User: The target is a CS domain-containing protein from Pteriomorphia.

Target sequence: MGDEAAKNIVEPAYLCDEKKKDGYVHVIVSAKGLKTSRSLKGMKIIRKAENAVVNSTFDERSMEVTITGLDKGSLKGKCYQLKIKKLPHDIVKDKSYMEVEDDRVVLYLNKKEKESWYPELESGLETEEDEGETENP

Starting antibody Fv, numbered sequentially along each chain: VH: QVQLQESGAGLVKPSETLSLTCGVAGGSIIGYIWSWIRQPPGKGLEWIGEILYEGITNYNPSLKSRVTISVDTSKSQFSLKLSSVTAADTAVYYCARVKLIDGIIKGLDYWGQGTLVTVSS VL: DIQMTQSPSILSASVGDRVTITCRASQSVSSSLAWYQQKPGKAPTLVIYDATTLQSGVPSRFSGTESGTEFTLTISSLQPDDFATYYCQQVYSDNLTFGQGTKLEIK

Folding the sequences together gives this model.
């Protein structure tokens, strides 16, 4: 029996830009109903999701985020997944990360090269949704 | 049981620096967030800022240019300095502990008694 | 900055009354809302956190609600010890703003 959230996967809406953090592309993933609070983690204050489990993975040219609603709250029974198999350019996976906010998740892709992704961002990031086949990392 | 006590000069001259220390007893200063709050006589509460036990701070933007909060874990103390004071800085000053549950910030669960600081010539 | 607006500013009531104090946030603060009680000459004490959860040692006649950006503190049967000033505070952002206060006084 797999994870209940994996049975009802929906691709969320998202936006991309380079406006927030220098040297990064931002993937802004819609998650209406996501609630957050301030949390002490290690030596800093971060925002923590209260009603969902949010996981992200990064590779040199791909990324994935999942948002799985807990058994109670505004996201109960919801599971969102965005997987981008072929990013326009390489990223540095160890410097890429995600943050949660109310109603959204922001992924920070650290650009390996300084070049702007603007032409590709204007037409949207490429999402490899064919057949659901995933590459072996 | 955690106890907090403010100390420092009760009278400060205009243009000088207000300096207060909060002693923490009956518990650890490490692992918590510590806060300063003030209340002008007859008025409401104003959050001044907070410090994580390792030294990272957040300040009220309206006071940020004049505020320094610091922590000395070896003495179980944290401190407030407010520079360039005027009569408008006359208030009761409180120190407080930030309540955490599973690391999540909930409010201010322990407060000192408060100390009046008057800014006067 | 998130502004917290309390109403009423002053509330007159009698022992035994049910009273409700309202706090409205200028934007969403999720459930990151605390209520404090302050008696004259004393430090505030935490009454409610997470908008609805009673702090340990607080009498069960106190309760909190939330709906969108509106939060309430209710005392179901007012006792003499409850005459005080009440403050809400959002702890959602990095600037932990208080409401201006509501003074609950004897009628």
């Amino acid at each position: 029996m797999g994870d209940e959230a994996a049975k009802n996967i929906v691709e969320p809406a998202y936006l991309c830009d380079e406006k927030k953090k220098d040297g990064y592309v931002h993937v802004i993933v819609s998650a209406k109903g996501l609630k957050t609070s301030r949390s002490l983690k290690g030596m800093k204050i971060i925002r923590k999701a209260e009603n969902a489990v949010v996981n992200s993975t990064f590779d040199e040219r791909s990324m994935e985020v999942t948002i799985t609603g807990l058994d109670k709250g505004s996201l109960k029974g919801k599971c969102y997944q965005l997987k981008i198999k072929k990013l326009p350019h390489d990223i540095v996976k160890d410097k890429s990360y995600m943050e949660v906010e109310d109603d959204r998740v922001v992924l920070y892709l650290n650009k390996k090269e300084k070049e702007s992704w603007y032409p590709e961002l204007e037409s949207g990031l490429e999402t490899e949704e064919d057949e659901g086949e995933t590459e072996n990392p | 049981q955690v106890q907090l006590q403010e100390s420092g000069a009760g009278l400060v001259k205009p243009s000088e620096t207000l300096s207060l220390t909060c002693g923490v007893a009956g518990g650890s200063i490490i692992g918590y967030i510590w806060s300063w709050i003030r209340q002008p006589p007859g008025k409401g509460l104003e959050w001044i800022g907070e410090i994580l036990y390792e030294g990272i701070t957040n300040y009220n933007p309206s006071l940020k240019s004049r505020v320094t909060i610091s922590v000395d874990t070896s003495k179980s103390q944290f401190s407030l300095k407010l520079s360039s004071v005027t009569a408008a800085d006359t208030a009761v000053y409180y120190c407080a502990r930030v309540k955490l549950i599973d690391g999540i910030i909930k409010g201010l669960d322990y407060w000192g008694q408060g100390t009046l600081v008057t800014v006067s010539s | 900055d998130i502004q917290m607006t309390q109403s009423p500013s002053i509330l007159s009531a009698s022992v035994g009354d049910r009273v409700t104090i309202t706090c409205r946030a200028s934007q969403s603060v999720s459930s990151s809302l605390a209520w404090y009680q302050q008696k004259p000459g004393k430090a505030p004490t935490l009454v409610i956190y997470d908008a609805t959860t009673l702090q340990s040692g607080v009498p069960s006649r106190f309760s909190g609600t939330e709906s969108g950006t509106e939060f309430t503190l209710t005392i179901s049967s007012l006792q003499p010890d409850d005459f005080a000033t009440y403050y809400c505070q959002q702890v959602y952002s990095d600037n932990l703003t208080f409401g201006q206060g509501t003074k609950l006084e004897i009628k």

Model: All structures and binding outcomes here are model predictions, so experiments might show something different.

User: Claim: the candidate with heavy-chain p.Leu52Thr and p.Ile104Val binds better than the starting baseline. Agree or disagree?

Model: Agree, it is predicted to bind better. In CDR-H2, Leu52 rests against target Leu40, Lys44 and Ile45; the smaller threonine keeps the two hydrophobic partners. In CDR-H3, Ile104 lies against target Lys48, which valine only grazes. Less bulk may ease the fit, but neither edit can be credited alone. Both enter the baseline.

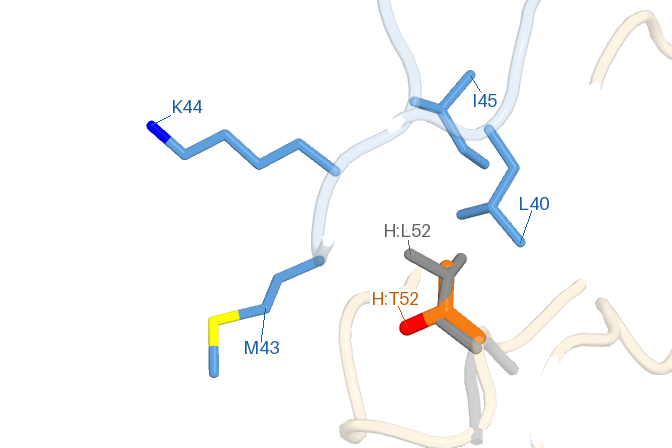
Heavy-chain p.Leu52Thr, old side chain gray and new orange, with target Leu40, Met43, Lys44 and Ile45 in blue. In every panel, a dashed line is a polar contact in that particular model; the text counts only contacts that most of the models share.

User: Is light-chain p.Ser30Asn likely to harm binding?

Model: No, it is predicted to help. Ser30 in CDR-L1 hydrogen-bonds to target Asp102 and the target Thr36 backbone. Asparagine keeps these bonds and also reaches target Lys35. That added contact may outweigh the hydrogen bonds lost elsewhere, from the heavy-chain Gly103 backbone to target Ser39 and from light-chain Ser28 to target Asp102. The edit is carried forward.

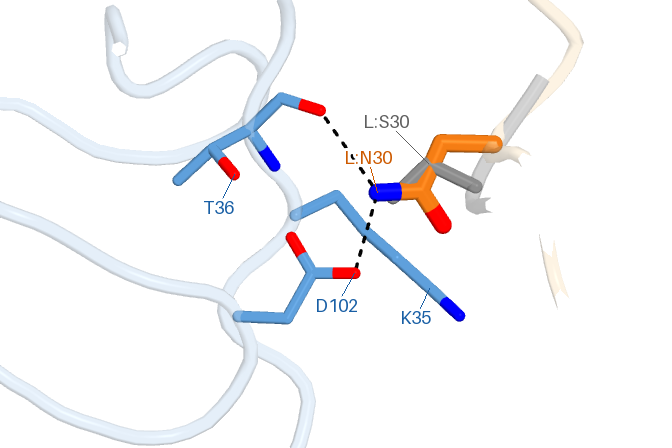
Light-chain p.Ser30Asn with target Lys35, Thr36 and Asp102.

User: Is the binder improved by heavy-chain p.Glu54Lys?

Model: It appears not; predicted binding is about the same. Either side chain at this CDR-H2 position leans on target Met43. That partner is uncharged, which may explain why reversing the charge matters so little. The baseline keeps Glu54.

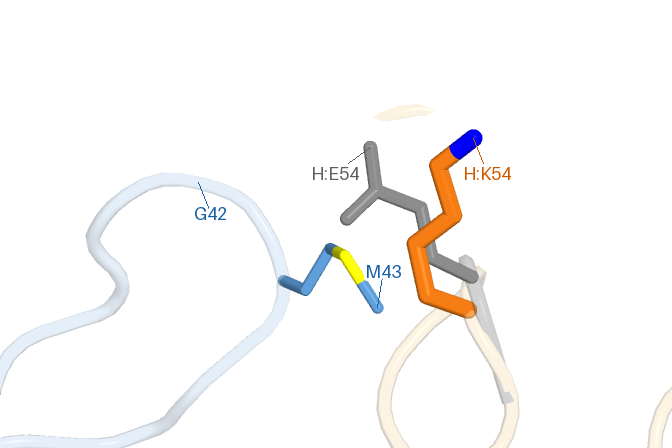
Heavy-chain p.Glu54Lys with target Gly42 and Met43.

User: What consequence does light-chain p.Ser93Tyr have for binding?

Model: Predicted binding becomes weaker. Ser93 in CDR-L3 hydrogen-bonds through its backbone to target Arg38, while tyrosine loses the bond and hardly meets that residue. The bulky ring may shift the loop out of position. Heavy-chain Val104 gains contact with target Lys48, apparently without compensating. Ser93 stays.

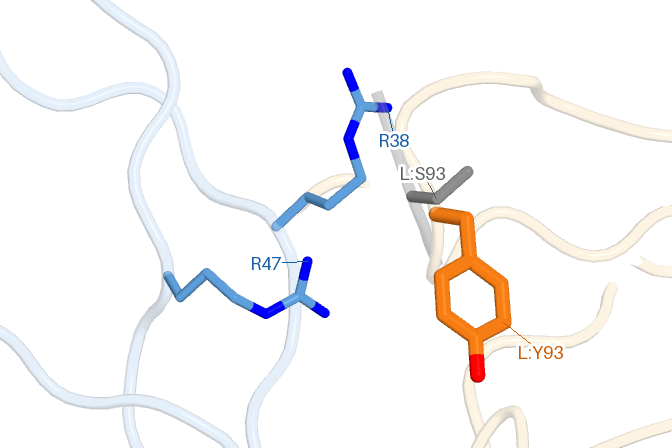
Light-chain p.Ser93Tyr with target Arg38 and Arg47.

User: Would you expect heavy-chain p.Tyr32Phe to destabilise the complex?

Model: No, its predicted stability stays about the same. Tyr32 in CDR-H1 only brushes target Leu40, as does phenylalanine. The hydroxyl that distinguishes them seems to contribute little to the interface. The baseline is unchanged.

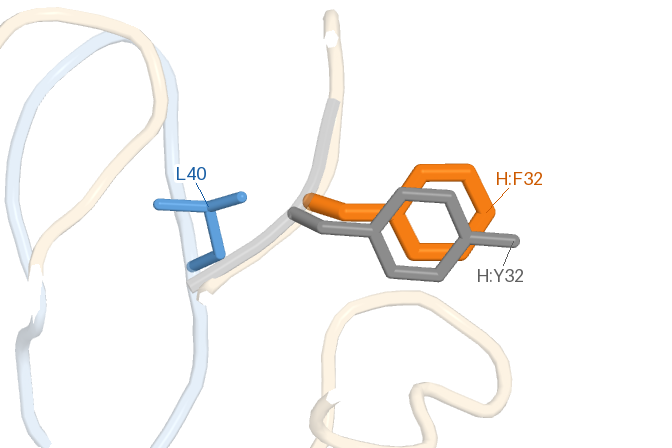
Heavy-chain p.Tyr32Phe with target Leu40.

User: Verdict on heavy-chain p.Tyr53His together with light-chain p.Ser32Tyr?

Model: Strongly detrimental, by prediction. Heavy-chain Tyr53 in CDR-H2 skims target Leu40 and Gly42, whereas histidine has no lasting target contact. In CDR-L1, tyrosine presses against target Ser37, which serine only grazes. The heavy-chain Gly103 backbone also regains its bond to target Ser39. These contacts do not explain so large a drop, and this candidate cannot separate the edits. Neither is kept.

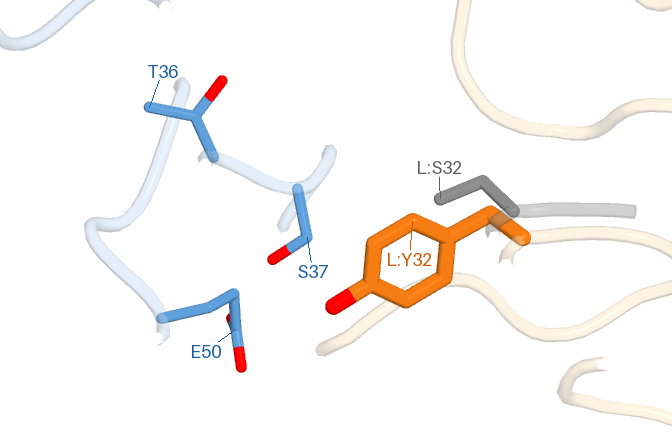
Light-chain p.Ser32Tyr with target Thr36, Ser37 and Glu50.

User: Claim: the heavy-chain p.Glu54Tyr candidate binds better than the baseline. Agree or disagree?

Model: Disagree; it is predicted to be about equal. Tyrosine sits against target Met43 just as glutamate does. Aromatic rings often pair well with methionine, but this one brings no evident advantage. The edit is set aside.

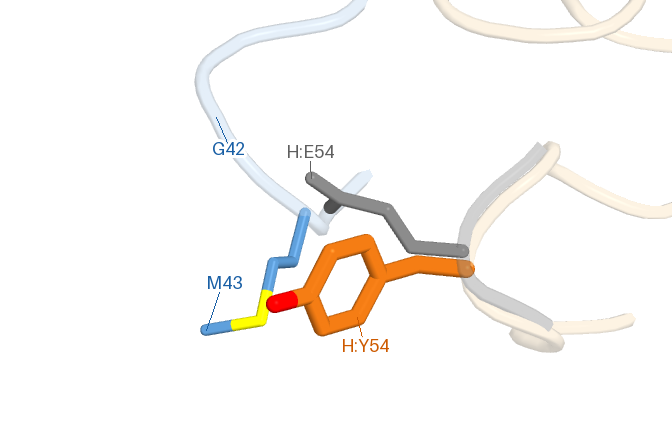
Heavy-chain p.Glu54Tyr with target Gly42 and Met43.

User: Is heavy-chain p.Glu54Ala likely to be harmful?

Model: No, the prediction is that it benefits binding. Alanine keeps the contact with target Met43, and neighbouring heavy-chain Tyr53 now settles against that methionine and hydrogen-bonds to the target Gly42 backbone. Since glutamate, lysine and tyrosine fare alike, small size seems to matter more than charge, perhaps by giving Tyr53 room. Ala54 joins the baseline.

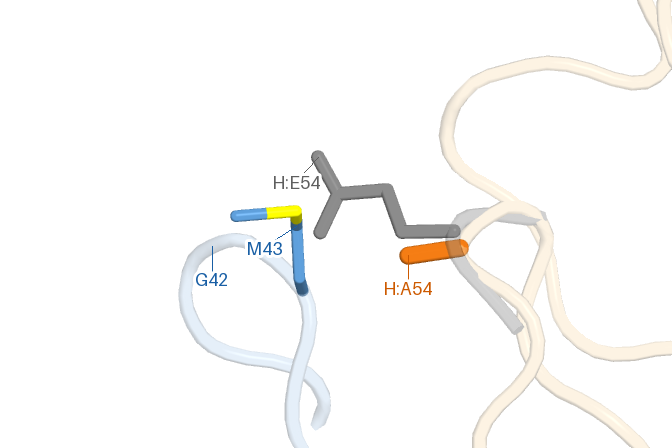
Heavy-chain p.Glu54Ala with target Gly42 and Met43.

User: Does light-chain p.Asp94Gly improve the binder?

Model: It appears not; modelled binding hardly changes. Asp94 in CDR-L3 forms a salt bridge with target Arg38, and glycine leaves only a faint contact. The bridge may be dispensable because heavy-chain Glu50 also pairs with that arginine. The baseline retains Asp94.

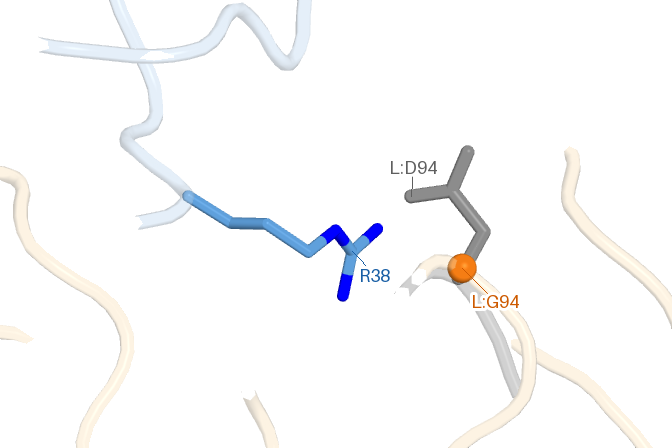
Light-chain p.Asp94Gly with target Arg38.

User: What does light-chain p.Ser32Asn do to binding?

Model: Essentially nothing, in the predictions. Asparagine turns serine's glancing contact with target Ser37 into a hydrogen bond. Polar groups give up bonds to water when they pair, which may cancel the gain. Ser32 remains.

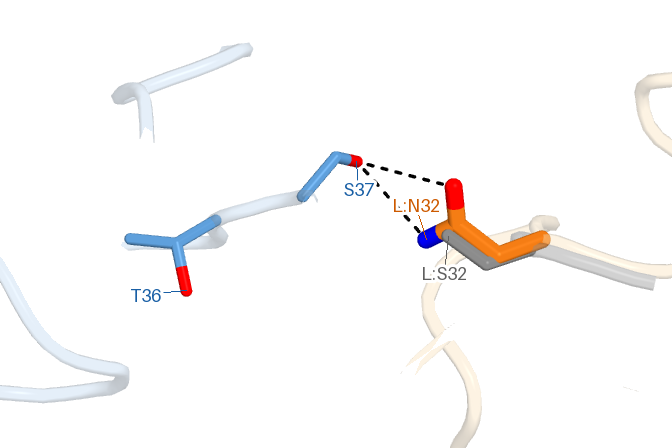
Light-chain p.Ser32Asn with target Thr36 and Ser37.

User: Would you expect heavy-chain p.Gly103Asp to destabilise the complex?

Model: No, it is expected to be about as stable. Gly103 in CDR-H3 makes a backbone-to-backbone hydrogen bond with target Leu40, and aspartate preserves it, plausibly because the bond needs no particular side chain. Heavy-chain Ile56 loses its contact with target Lys44 at no clear cost. The baseline keeps glycine.

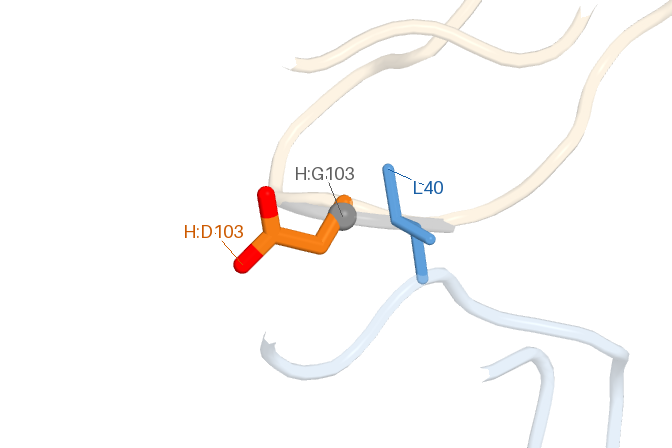
Heavy-chain p.Gly103Asp with target Leu40.

User: Verdict on the candidate with light-chain p.Ser93Thr and p.Asp94Thr?

Model: Predicted to be detrimental. Thr93 retains serine's backbone bond to target Arg38, but Thr94 gives up the salt bridge to it. Glycine loses that bridge without penalty, so its loss alone is an unlikely explanation. Threonine's branched side chain may suit this loop poorly at either position, though the contacts do not settle it. Both edits are dropped.

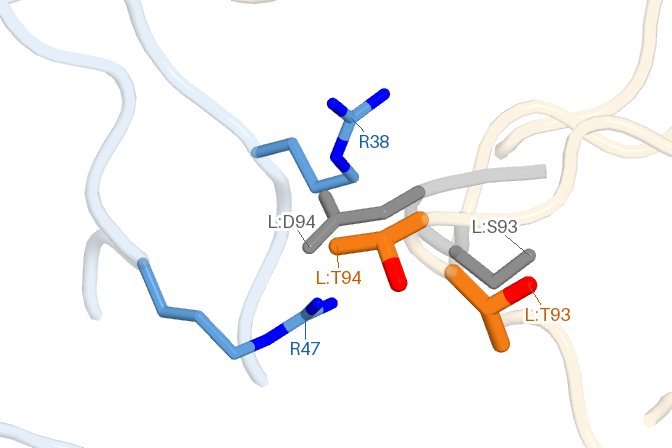
Light-chain p.Ser93Thr and p.Asp94Thr with target Arg38 and Arg47.

User: Claim: light-chain p.Tyr92Asn makes a better binder than the baseline. Agree or disagree?

Model: Disagree; computed binding is about equal. Tyr92 in CDR-L3 lies against target Arg47 and Asp102, hydrogen-bonding to the aspartate and, through its backbone, to the arginine. Asparagine keeps the backbone bond and trades the rest for another hydrogen bond to target Arg47. The exchange seems roughly even, and Tyr92 stays.

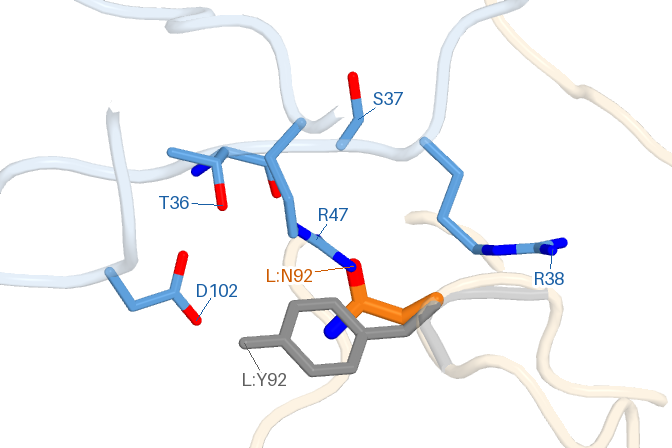
Light-chain p.Tyr92Asn with target Thr36, Ser37, Arg38, Arg47 and Asp102.

User: Is heavy-chain p.Gly31Ser likely to harm binding?

Model: No, it is predicted to be neutral. Glycine and serine at this CDR-H1 position both make only marginal contact with target Leu40. There appears to be room for a small side chain but little for it to do. The baseline stands.

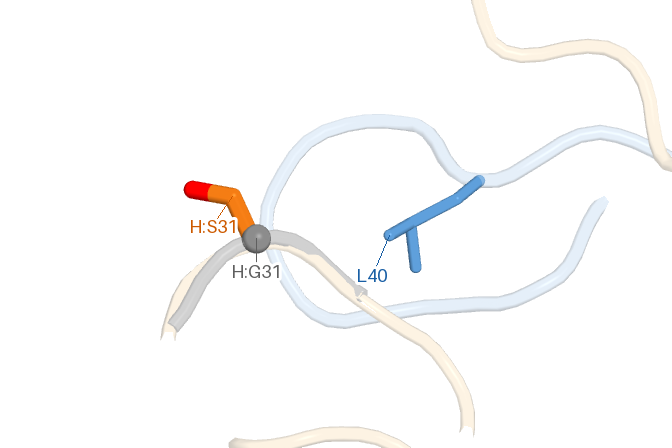
Heavy-chain p.Gly31Ser with target Leu40.

User: Is the binder improved by heavy-chain p.Val104Arg with light-chain p.Val91Glu?

Model: It appears not; predicted binding is much the same. Heavy-chain Val104 only skims the target. Arginine forms a salt bridge with target Glu50 and a hydrogen bond to the target Ala49 backbone, but also lies against target Lys48, bringing positive charges together. The heavy-chain backbone gains a bond from Gly103 to target Ser39 and loses one from its own Asp102 to target Lys48. Light-chain position 91, in CDR-L3, grazes target Arg38 either way. Gains and losses may cancel, though the separate effects are unknown. Neither edit is kept.

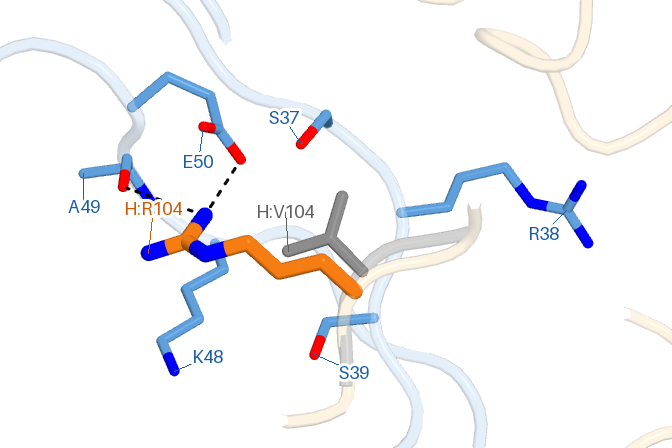
Heavy-chain p.Val104Arg with target Ser37, Arg38, Ser39, Lys48, Ala49 and Glu50.

User: What consequence does light-chain p.Asp94Glu have for binding?

Model: None of note is predicted. The longer glutamate keeps the negative charge yet loses the salt bridge to target Arg38, while the heavy-chain Gly103 backbone regains its bond to target Ser39. As with glycine at light-chain position 94, the bridge seems optional. Asp94 stays.

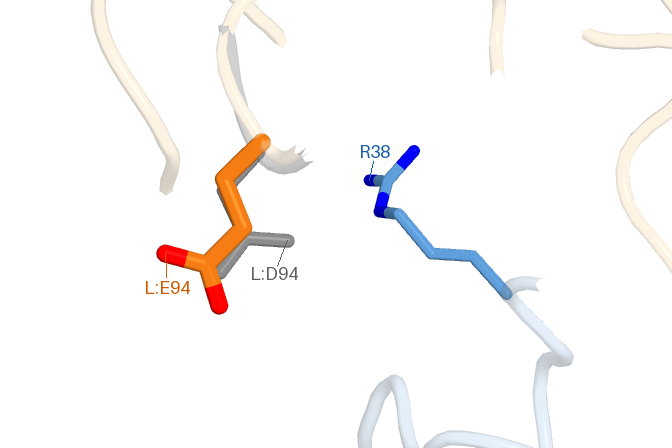
Light-chain p.Asp94Glu with target Arg38.

User: Which candidate is best overall?

Model: The one carrying heavy-chain p.Leu52Thr, p.Glu54Ala and p.Ile104Val with light-chain p.Ser30Asn. It is predicted to bind far better than the start, and its interface is modelled with confidence.

Its sequence: VH: QVQLQESGAGLVKPSETLSLTCGVAGGSIIGYIWSWIRQPPGKGLEWIGEITYAGITNYNPSLKSRVTISVDTSKSQFSLKLSSVTAADTAVYYCARVKLIDGVIKGLDYWGQGTLVTVSS VL: DIQMTQSPSILSASVGDRVTITCRASQSVNSSLAWYQQKPGKAPTLVIYDATTLQSGVPSRFSGTESGTEFTLTISSLQPDDFATYYCQQVYSDNLTFGQGTKLEIK

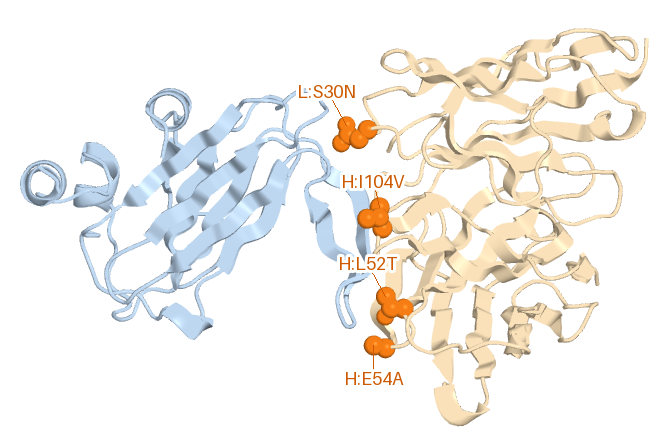
The whole final complex, target pale blue and binder pale orange, with side chains that differ from the start as orange spheres.

User: What does this target want from a binder?

Model: The predictions favour covering target Leu40 and Ile45 with nonpolar surface, supplied by heavy-chain Ile33, Thr52, Leu100 and Ile105. The backbones of heavy-chain Gly103 and Ile105 pair with the target strand at Leu40 and Arg38. That arginine also meets heavy-chain Glu50, light-chain Asp94 and the light-chain Ser93 backbone. Heavy-chain Ile33, Glu50, Leu100 and Ile105 are never varied, so their importance is inferred from contacts alone.

Around this core, the predictions favour a small alanine at heavy-chain 54, beside a Tyr53 that engages target Gly42 and Met43, and asparagine at light-chain 30, reaching target Lys35, Thr36 and Asp102. Compact threonine and valine at heavy-chain 52 and 104 are favoured as a pair.

They disfavour tyrosine at light-chain 93, paired threonines at light-chain 93 and 94, and especially heavy-chain His53 combined with light-chain Tyr32. An extra hydrogen bond or salt bridge does not reliably improve predicted binding; the favoured designs have side chains that fit while preserving the backbone bonds to target Arg38 and Leu40.